The starting design is a 92-residue minibinder with three helices, modelled against a largely helical segment of the chromosome partition protein Smc from Planctomycetota.

Target sequence: MRTQLEETLHHLHQQLSEIDTLQPDEKARLQAAVHEIQESLDREEVSSHSLAERLSEATSQFSEAHPSLANSVGRVADMLAQMGI

Starting design: SNMDKEAKELKDRIEKAANLATSKEHRKLILLNAALWALQLEINMSQLTKAEKEGDKKEIAKIEKKIAESIEETTEIMEEMIAESEAAIAAQ

Predicted starting complex, target first:
Amino acid sequence: MRTQLEETLHHLHQQLSEIDTLQPDEKARLQAAVHEIQESLDREEVSSHSLAERLSEATSQFSEAHPSLANSVGRVADMLAQMGI
Amino acid sequence: SNMDKEAKELKDRIEKAANLATSKEHRKLILLNAALWALQLEINMSQLTKAEKEGDKKEIAKIEKKIAESIEETTEIMEEMIAESEAAIAAQ
Repeated sequence: MRTQLEETLHHLHQQLSEIDTLQPDEKARLQAAVHEIQESLDREEVSSHSLAERLSEATSQFSEAHPSLANSVGRVADMLAQMGI
Repeated sequence: SNMDKEAKELKDRIEKAANLATSKEHRKLILLNAALWALQLEINMSQLTKAEKEGDKKEIAKIEKKIAESIEETTEIMEEMIAESEAAIAAQ
């Protein structure tokens, strides 16, 4: 489980570094979210509020075209915030 | 769409996995995997929107496949976590 998460984080980090079509502020925001997930994995105590906020902000741009997908991400963000990992 | 349906089903599996988790550490891993999936989706949807605006049918199909694979992979992780939690509960 932890190993699978680490592998997925590695692939995502590579994907972000290779994307050339993101605006710089969008890329920085996504890279910060990846970093927060990775740090949360290593900590005994995790503040999920910052991560939940980043995920909620990140989903707004596709909510019109894909409302069910945007809702799914928003629900994950809500669960993180409520559970206080 | 089929993508929307699959993502909704994954959301339901994530909720079930989190509710069945038998420890704080197990719940943390479930939710971090879910957060990672959501982040992957956001990245892929940004690229899909661009490909759709450009009418690049080959790129659209490539990205849709990535989204579907990401959903399937995360669903498999959640099913594994559900099974582990059910086994732990049964052993109590």

The binder's second helix forms most of the interface, laying Leu31, Leu32, Leu36, Leu39, Leu41 and Ile43 against hydrophobic side chains of the target. Its first helix runs beside target residues Ser68 to Met79, while its third reaches the target's N-terminus. Nothing was measured experimentally; all structures and effects on binding are computed predictions. Each trial modifies the incumbent, the best design so far, and is judged against it.

The first trial, L31K/L32S, is predicted to be strongly deleterious. In the starting design, binder Leu31 rests on target Leu80 and Met83, and binder Leu32 on target Leu5, Ser40 and Leu41. The variant cannot be placed reliably on the target, probably because a charge and a small hydroxyl suit these largely nonpolar surfaces poorly.

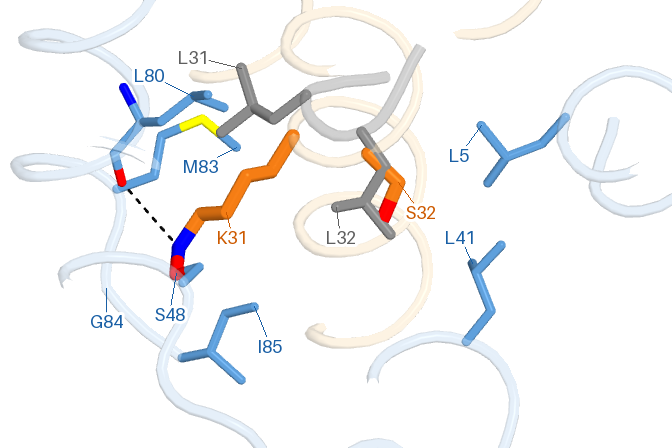
L31K/L32S near target Leu5, Leu41, Leu80 and Met83, with old side chains gray, new ones orange and target residues blue. Here and below, any dashes link polar atoms that lie close in one sampled model; the text follows the consensus of the predictions, so the two can differ.

D4E/L36D is also predicted to be strongly deleterious, leaving no dependable bound arrangement. Binder Asp4 originally touches target Ser68, and binder Leu36 lies against target Leu5, Thr8 and Leu9. A carboxylate among those leucines seems more disruptive than a longer acid at position 4, although the two replacements are not separated.

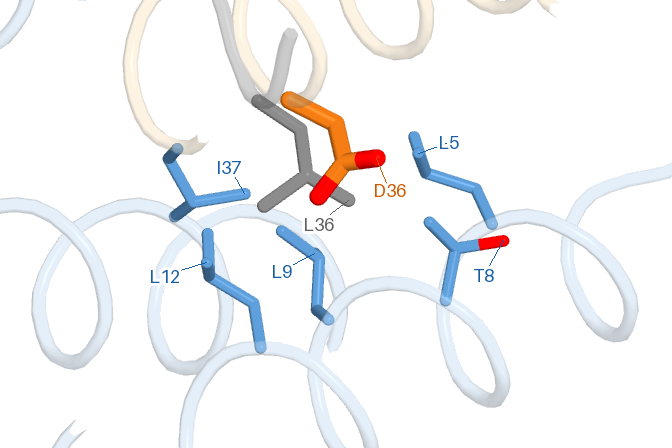
L36D beside target Leu5, Thr8 and Leu9.

L31F/L39I is predicted to be strongly beneficial and becomes the incumbent. Binder Phe31 keeps target Leu80 and Met83 while adding Val46, Ser48 and Leu51, which suggests that the ring fills a hydrophobic recess more completely. Binder Ile39 retains target Ala33 and Val34 but leaves Leu12. The gain comes despite a lost salt bridge between binder Glu15 and target Arg75, and cannot be assigned to either replacement alone.

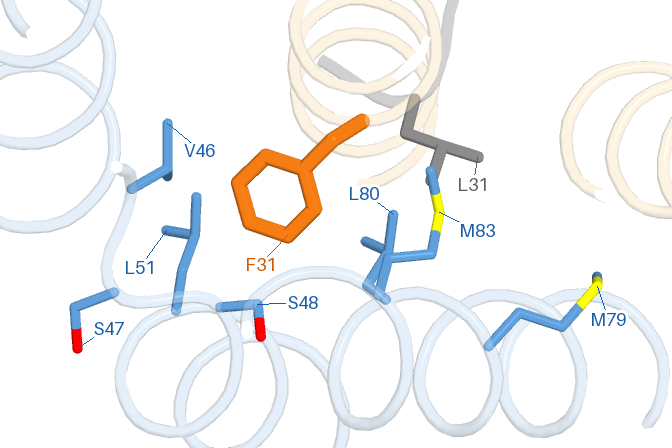
L31F among target Val46, Leu51, Leu80 and Met83.

E84G, in the third helix, is predicted to be neutral and is not retained. Binder Glu84 only grazes target Met1, and glycine makes no lasting contact, so little appears to be lost.

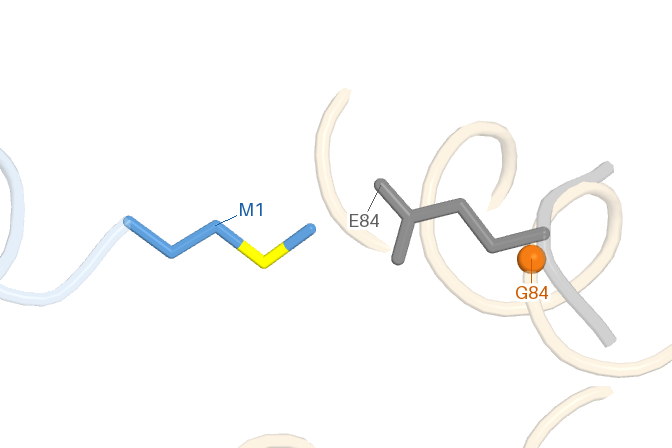
E84G near target Met1.

For E15M/E84F, the prediction is deleterious. Binder Met15 keeps the glutamate's contact with target Met79 and adds Arg75, whereas Phe84 finds no stable partner on the target. An exposed aromatic ring may be costly, but the contacts do not clearly explain the decline.

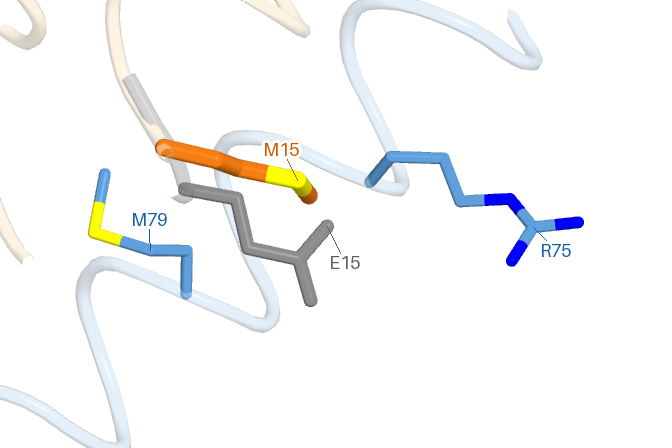
E15M beside target Arg75 and Met79.

E42W is predicted to be neutral, and the incumbent stands. Binder Glu42 lies against target Leu30 and Ala58, with a salt bridge to Arg29 and a hydrogen bond to Gln61. Tryptophan trades these polar bonds for additional packing against target Glu57 and Gln61, and the effects plausibly cancel.

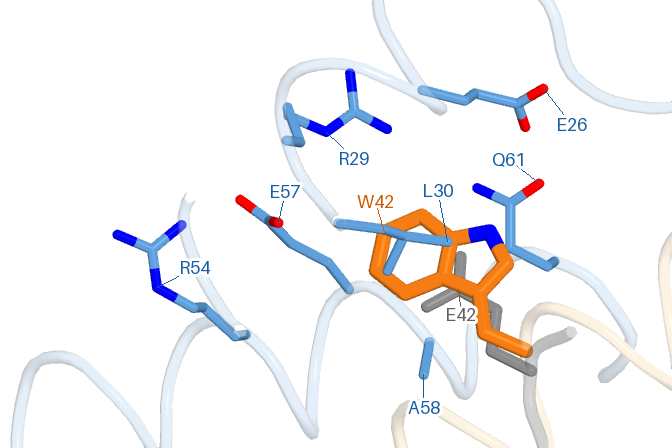
E42W with target Arg29, Leu30, Glu57, Ala58 and Gln61.

A7T/A35Y is predicted to be deleterious. Binder Thr7 sits more firmly on target Leu69 and Ser72 than alanine does, and Tyr35 adds target Arg54 to the existing contacts with Ile37 and Leu51. More contact is thus no guarantee of a better fit; one of the larger side chains may crowd a closely packed site.

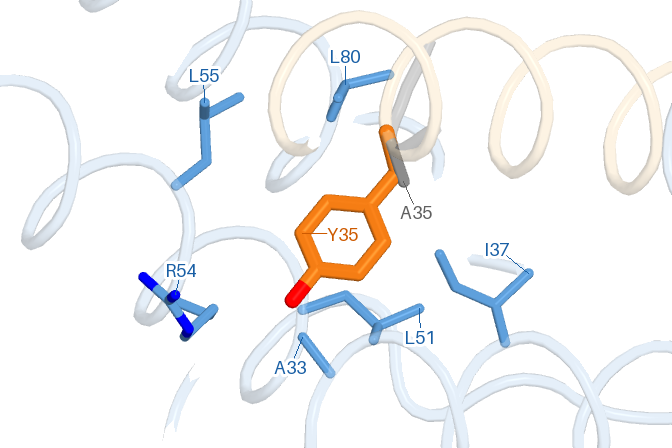
A35Y near target Ile37, Leu51 and Arg54.

A strongly deleterious effect is predicted for M3W/I39W, which has no convincing placement on the target. In the incumbent, binder Met3 only brushes target His66 and Leu69, while Ile39 sits against target Ala33 and Val34 in the middle of the interface. An indole probably lacks room there, although Trp3 may contribute.

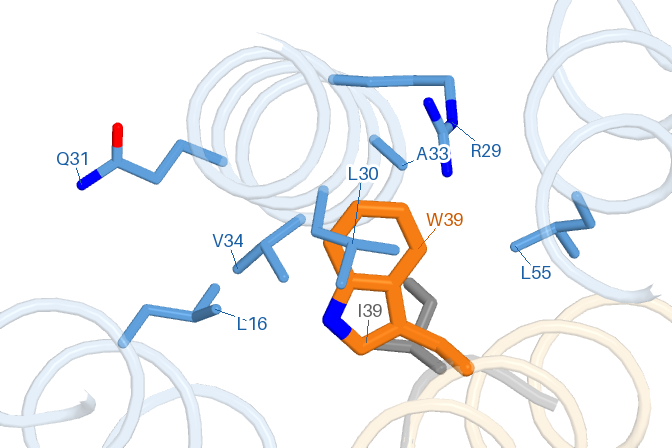
I39W laid onto the earlier design's pose, near target Leu30, Ala33 and Val34.

E84V is predicted to be deleterious. Valine, like glutamate, scarcely reaches target Met1, while elsewhere binder Ser46 loses target Thr21 and Leu22. Since glycine is tolerated, removal of the charge is an unlikely cause, and the local contacts leave the result unexplained.

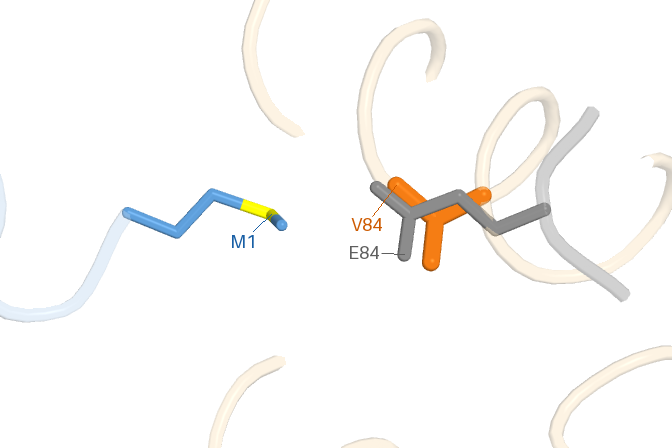
E84V near target Met1.

The pair A18L/L41F is predicted to be strongly deleterious. Binder position 18 touches target Met83 before and after, but Phe41 gives up the leucine's hold on target Leu69 and gains nothing steady. Binder Met45 also leaves Leu69, and binder Glu42 loses its salt bridge to target Arg29. A poorly fitting ring may unsettle this stretch of helix, though Leu18 cannot be excluded.

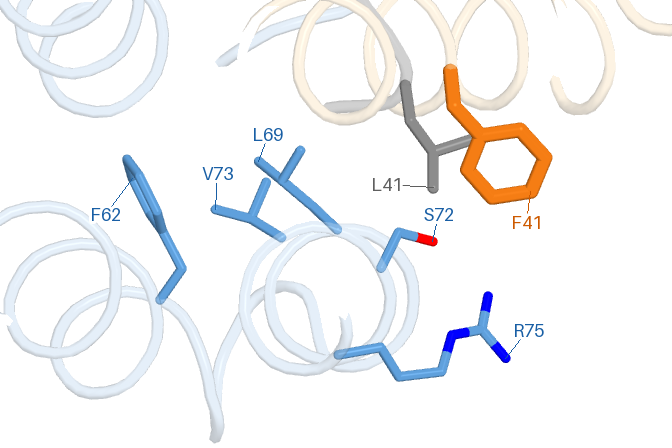
L41F near target Phe62, Leu69 and Val73.

L36A/E80Y is predicted to be beneficial and is carried forward. Binder Ala36 only skims the target surface around Leu5, Thr8, Leu12 and Ile37 that leucine covered, while Tyr80 takes over the glutamate's contact with target Met1. Binder Gln40 gains a hydrogen bond to target Gln15, and binder Ile77 reaches target Gln4. The smaller residue may let the helices settle, or tyrosine may suit the methionine better; the trial does not distinguish these.

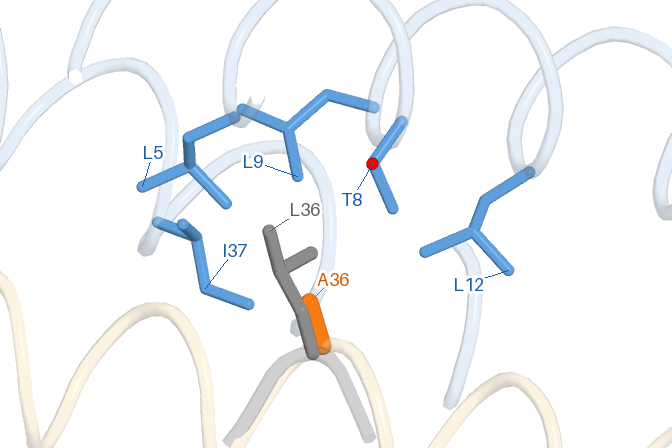
L36A facing target Leu5, Thr8, Leu12 and Ile37.

K8E, a charge reversal in the first helix, is predicted to be neutral and is set aside. Either side chain makes only glancing contact with target Ser72, consistent with a peripheral position.

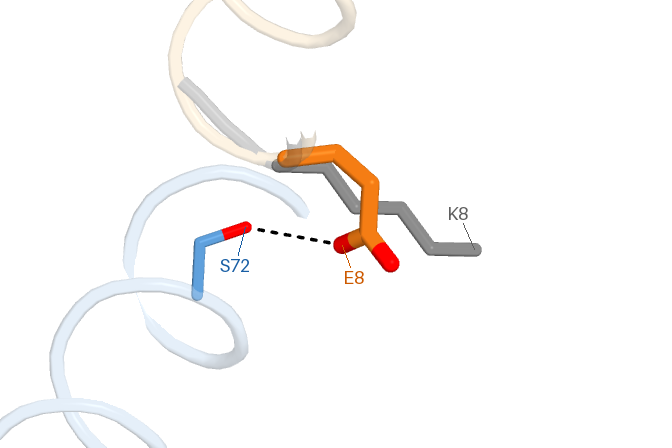
K8E beside target Ser72.

The single replacement R27L is predicted to be strongly deleterious, and the variant cannot be positioned with confidence. Binder Arg27 hardly touches target Met83 in the incumbent, so its contacts do not account for the loss. It may instead support the binder's own structure.

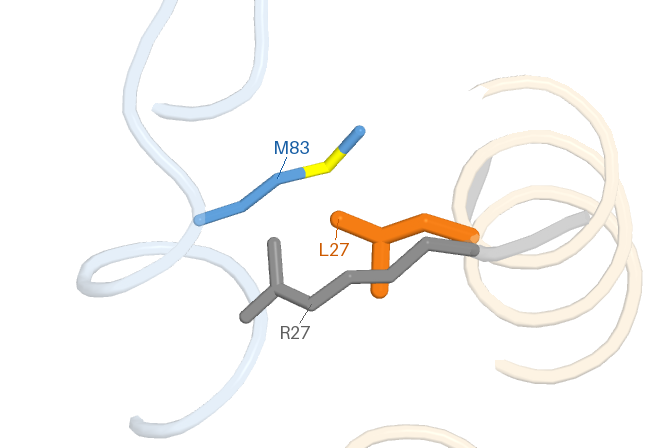
R27L laid onto the earlier design's pose, near target Met83.

E42D is predicted to be deleterious. Aspartate still meets target Leu30 and Ala58 but loses the hydrogen bond to Gln61. The shorter side chain probably holds its charge near a nonpolar surface without a compensating partner.

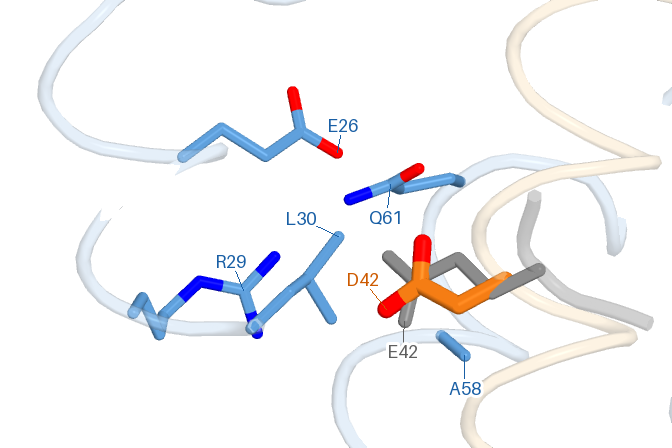
E42D with target Leu30, Ala58 and Gln61.

For L41S/K50I, the predicted effect is strongly deleterious. Binder Leu41 nestles among target Phe62, Leu69 and Val73, and serine keeps none of them, whereas position 50 stays on target Thr21. Binder Met45 also loses target His66, and binder Ser46 loses target Thr21 and Leu22. The vacated hydrophobic site is the likelier cause, although it is not tested alone.

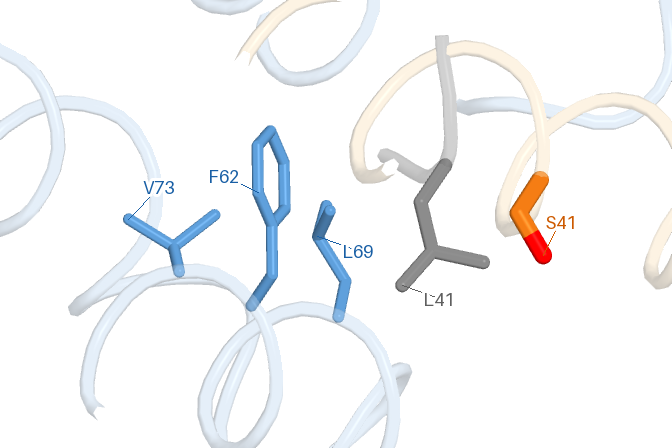
L41S facing target Phe62, Leu69 and Val73.

E15L/I43Y is predicted to be strongly deleterious and yields no trustworthy complex. In the incumbent, binder Glu15 lies on target Met79, and Ile43 on target Leu16 and Ile19. Tyrosine may be too large and polar for that aliphatic patch, but Leu15 could share responsibility.

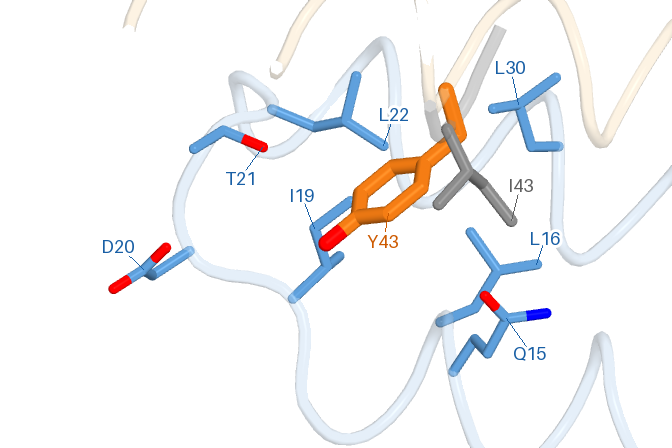
I43Y laid onto the earlier design's pose, near target Leu16, Ile19 and Leu22.

E42I is predicted to be beneficial and joins the incumbent. Isoleucine gives up the hydrogen bond to target Gln61, keeps Leu30 and Ala58, and adds Thr59 and Val73. Nearby packing shifts, with binder Trp37 moving from target Val73 to Val76 and binder Ala38 meeting Val73. Taken with the tryptophan and aspartate variants, this suggests a site best served by a compact hydrophobic side chain.

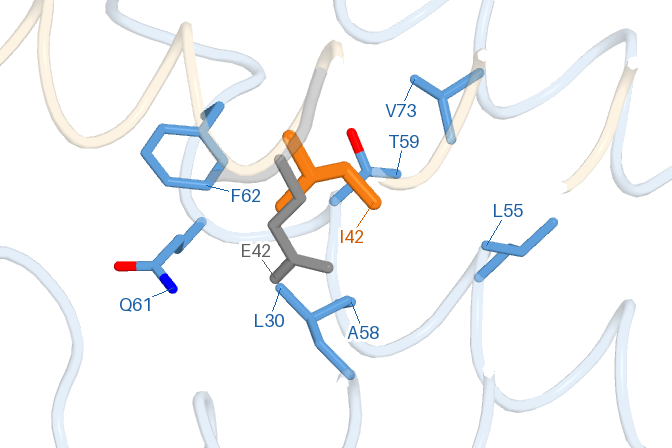
E42I among target Leu30, Ala58, Thr59 and Val73.

Repeated on this incumbent, K8E is again predicted to be neutral and is not kept. Both residues remain at the fringe of target Ser72, where charge appears to matter little.

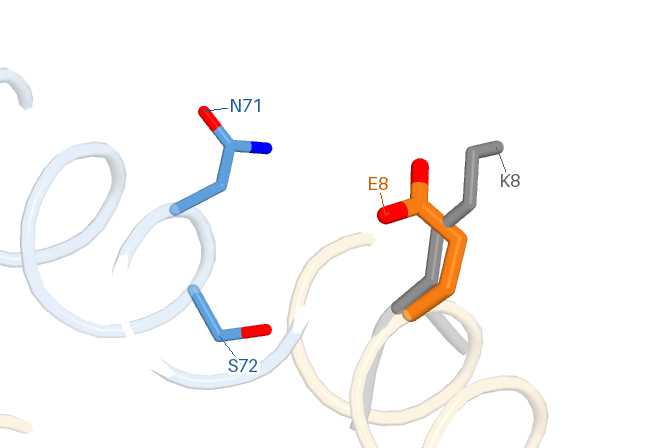
K8E near target Asn71 and Ser72.

The best design overall carries L31F/L36A/L39I/E42I/E80Y. Together these replacements are predicted to be strongly beneficial relative to the start, and the interface is modelled with confidence.

Final design: SNMDKEAKELKDRIEKAANLATSKEHRKLIFLNAAAWAIQLIINMSQLTKAEKEGDKKEIAKIEKKIAESIEETTEIMEYMIAESEAAIAAQ

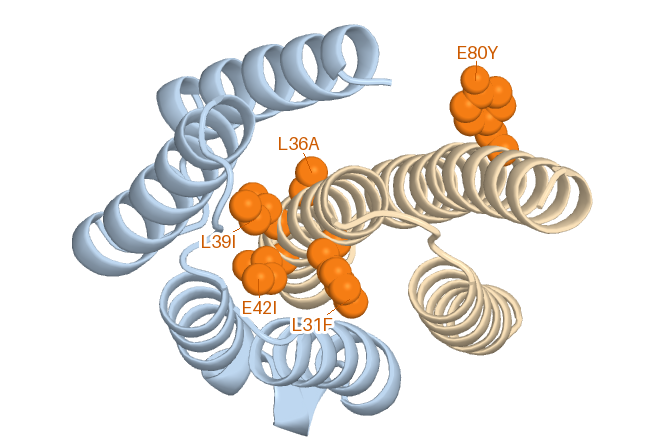
The final complex, with the target pale blue, the binder pale orange and side chains that differ from the start as orange spheres.

Against this target, the predictions favor a second helix whose hydrophobic side chains are matched in size to their sites. Binder Phe31 covers target Met79, Leu80 and Met83, and binder Leu32 meets target Leu5, Ile37 and Leu41. Medium aliphatic residues suit the sites that follow: Ile39 on target Ala33 and Val34, Leu41 on target Leu69 and Val73, Ile42 on target Leu30 and Ala58, and Ile43 on target Leu16 and Ile19. The favored design has alanines at 35 and 36 and tyrosine at 80, with hydrogen bonds from binder Lys28, Gln40 and Ser46 around the core. Of these preferences, only that at position 42 rests on single replacements.

The predictions also favor keeping binder Arg27 and avoiding aspartate at 42 and valine at 84, while position 8 accepts either charge. Paired replacements argue, less directly, against charged or small polar residues at 31, 32, 36 and 41, and against aromatic bulk at 35, 39, 41 and 43.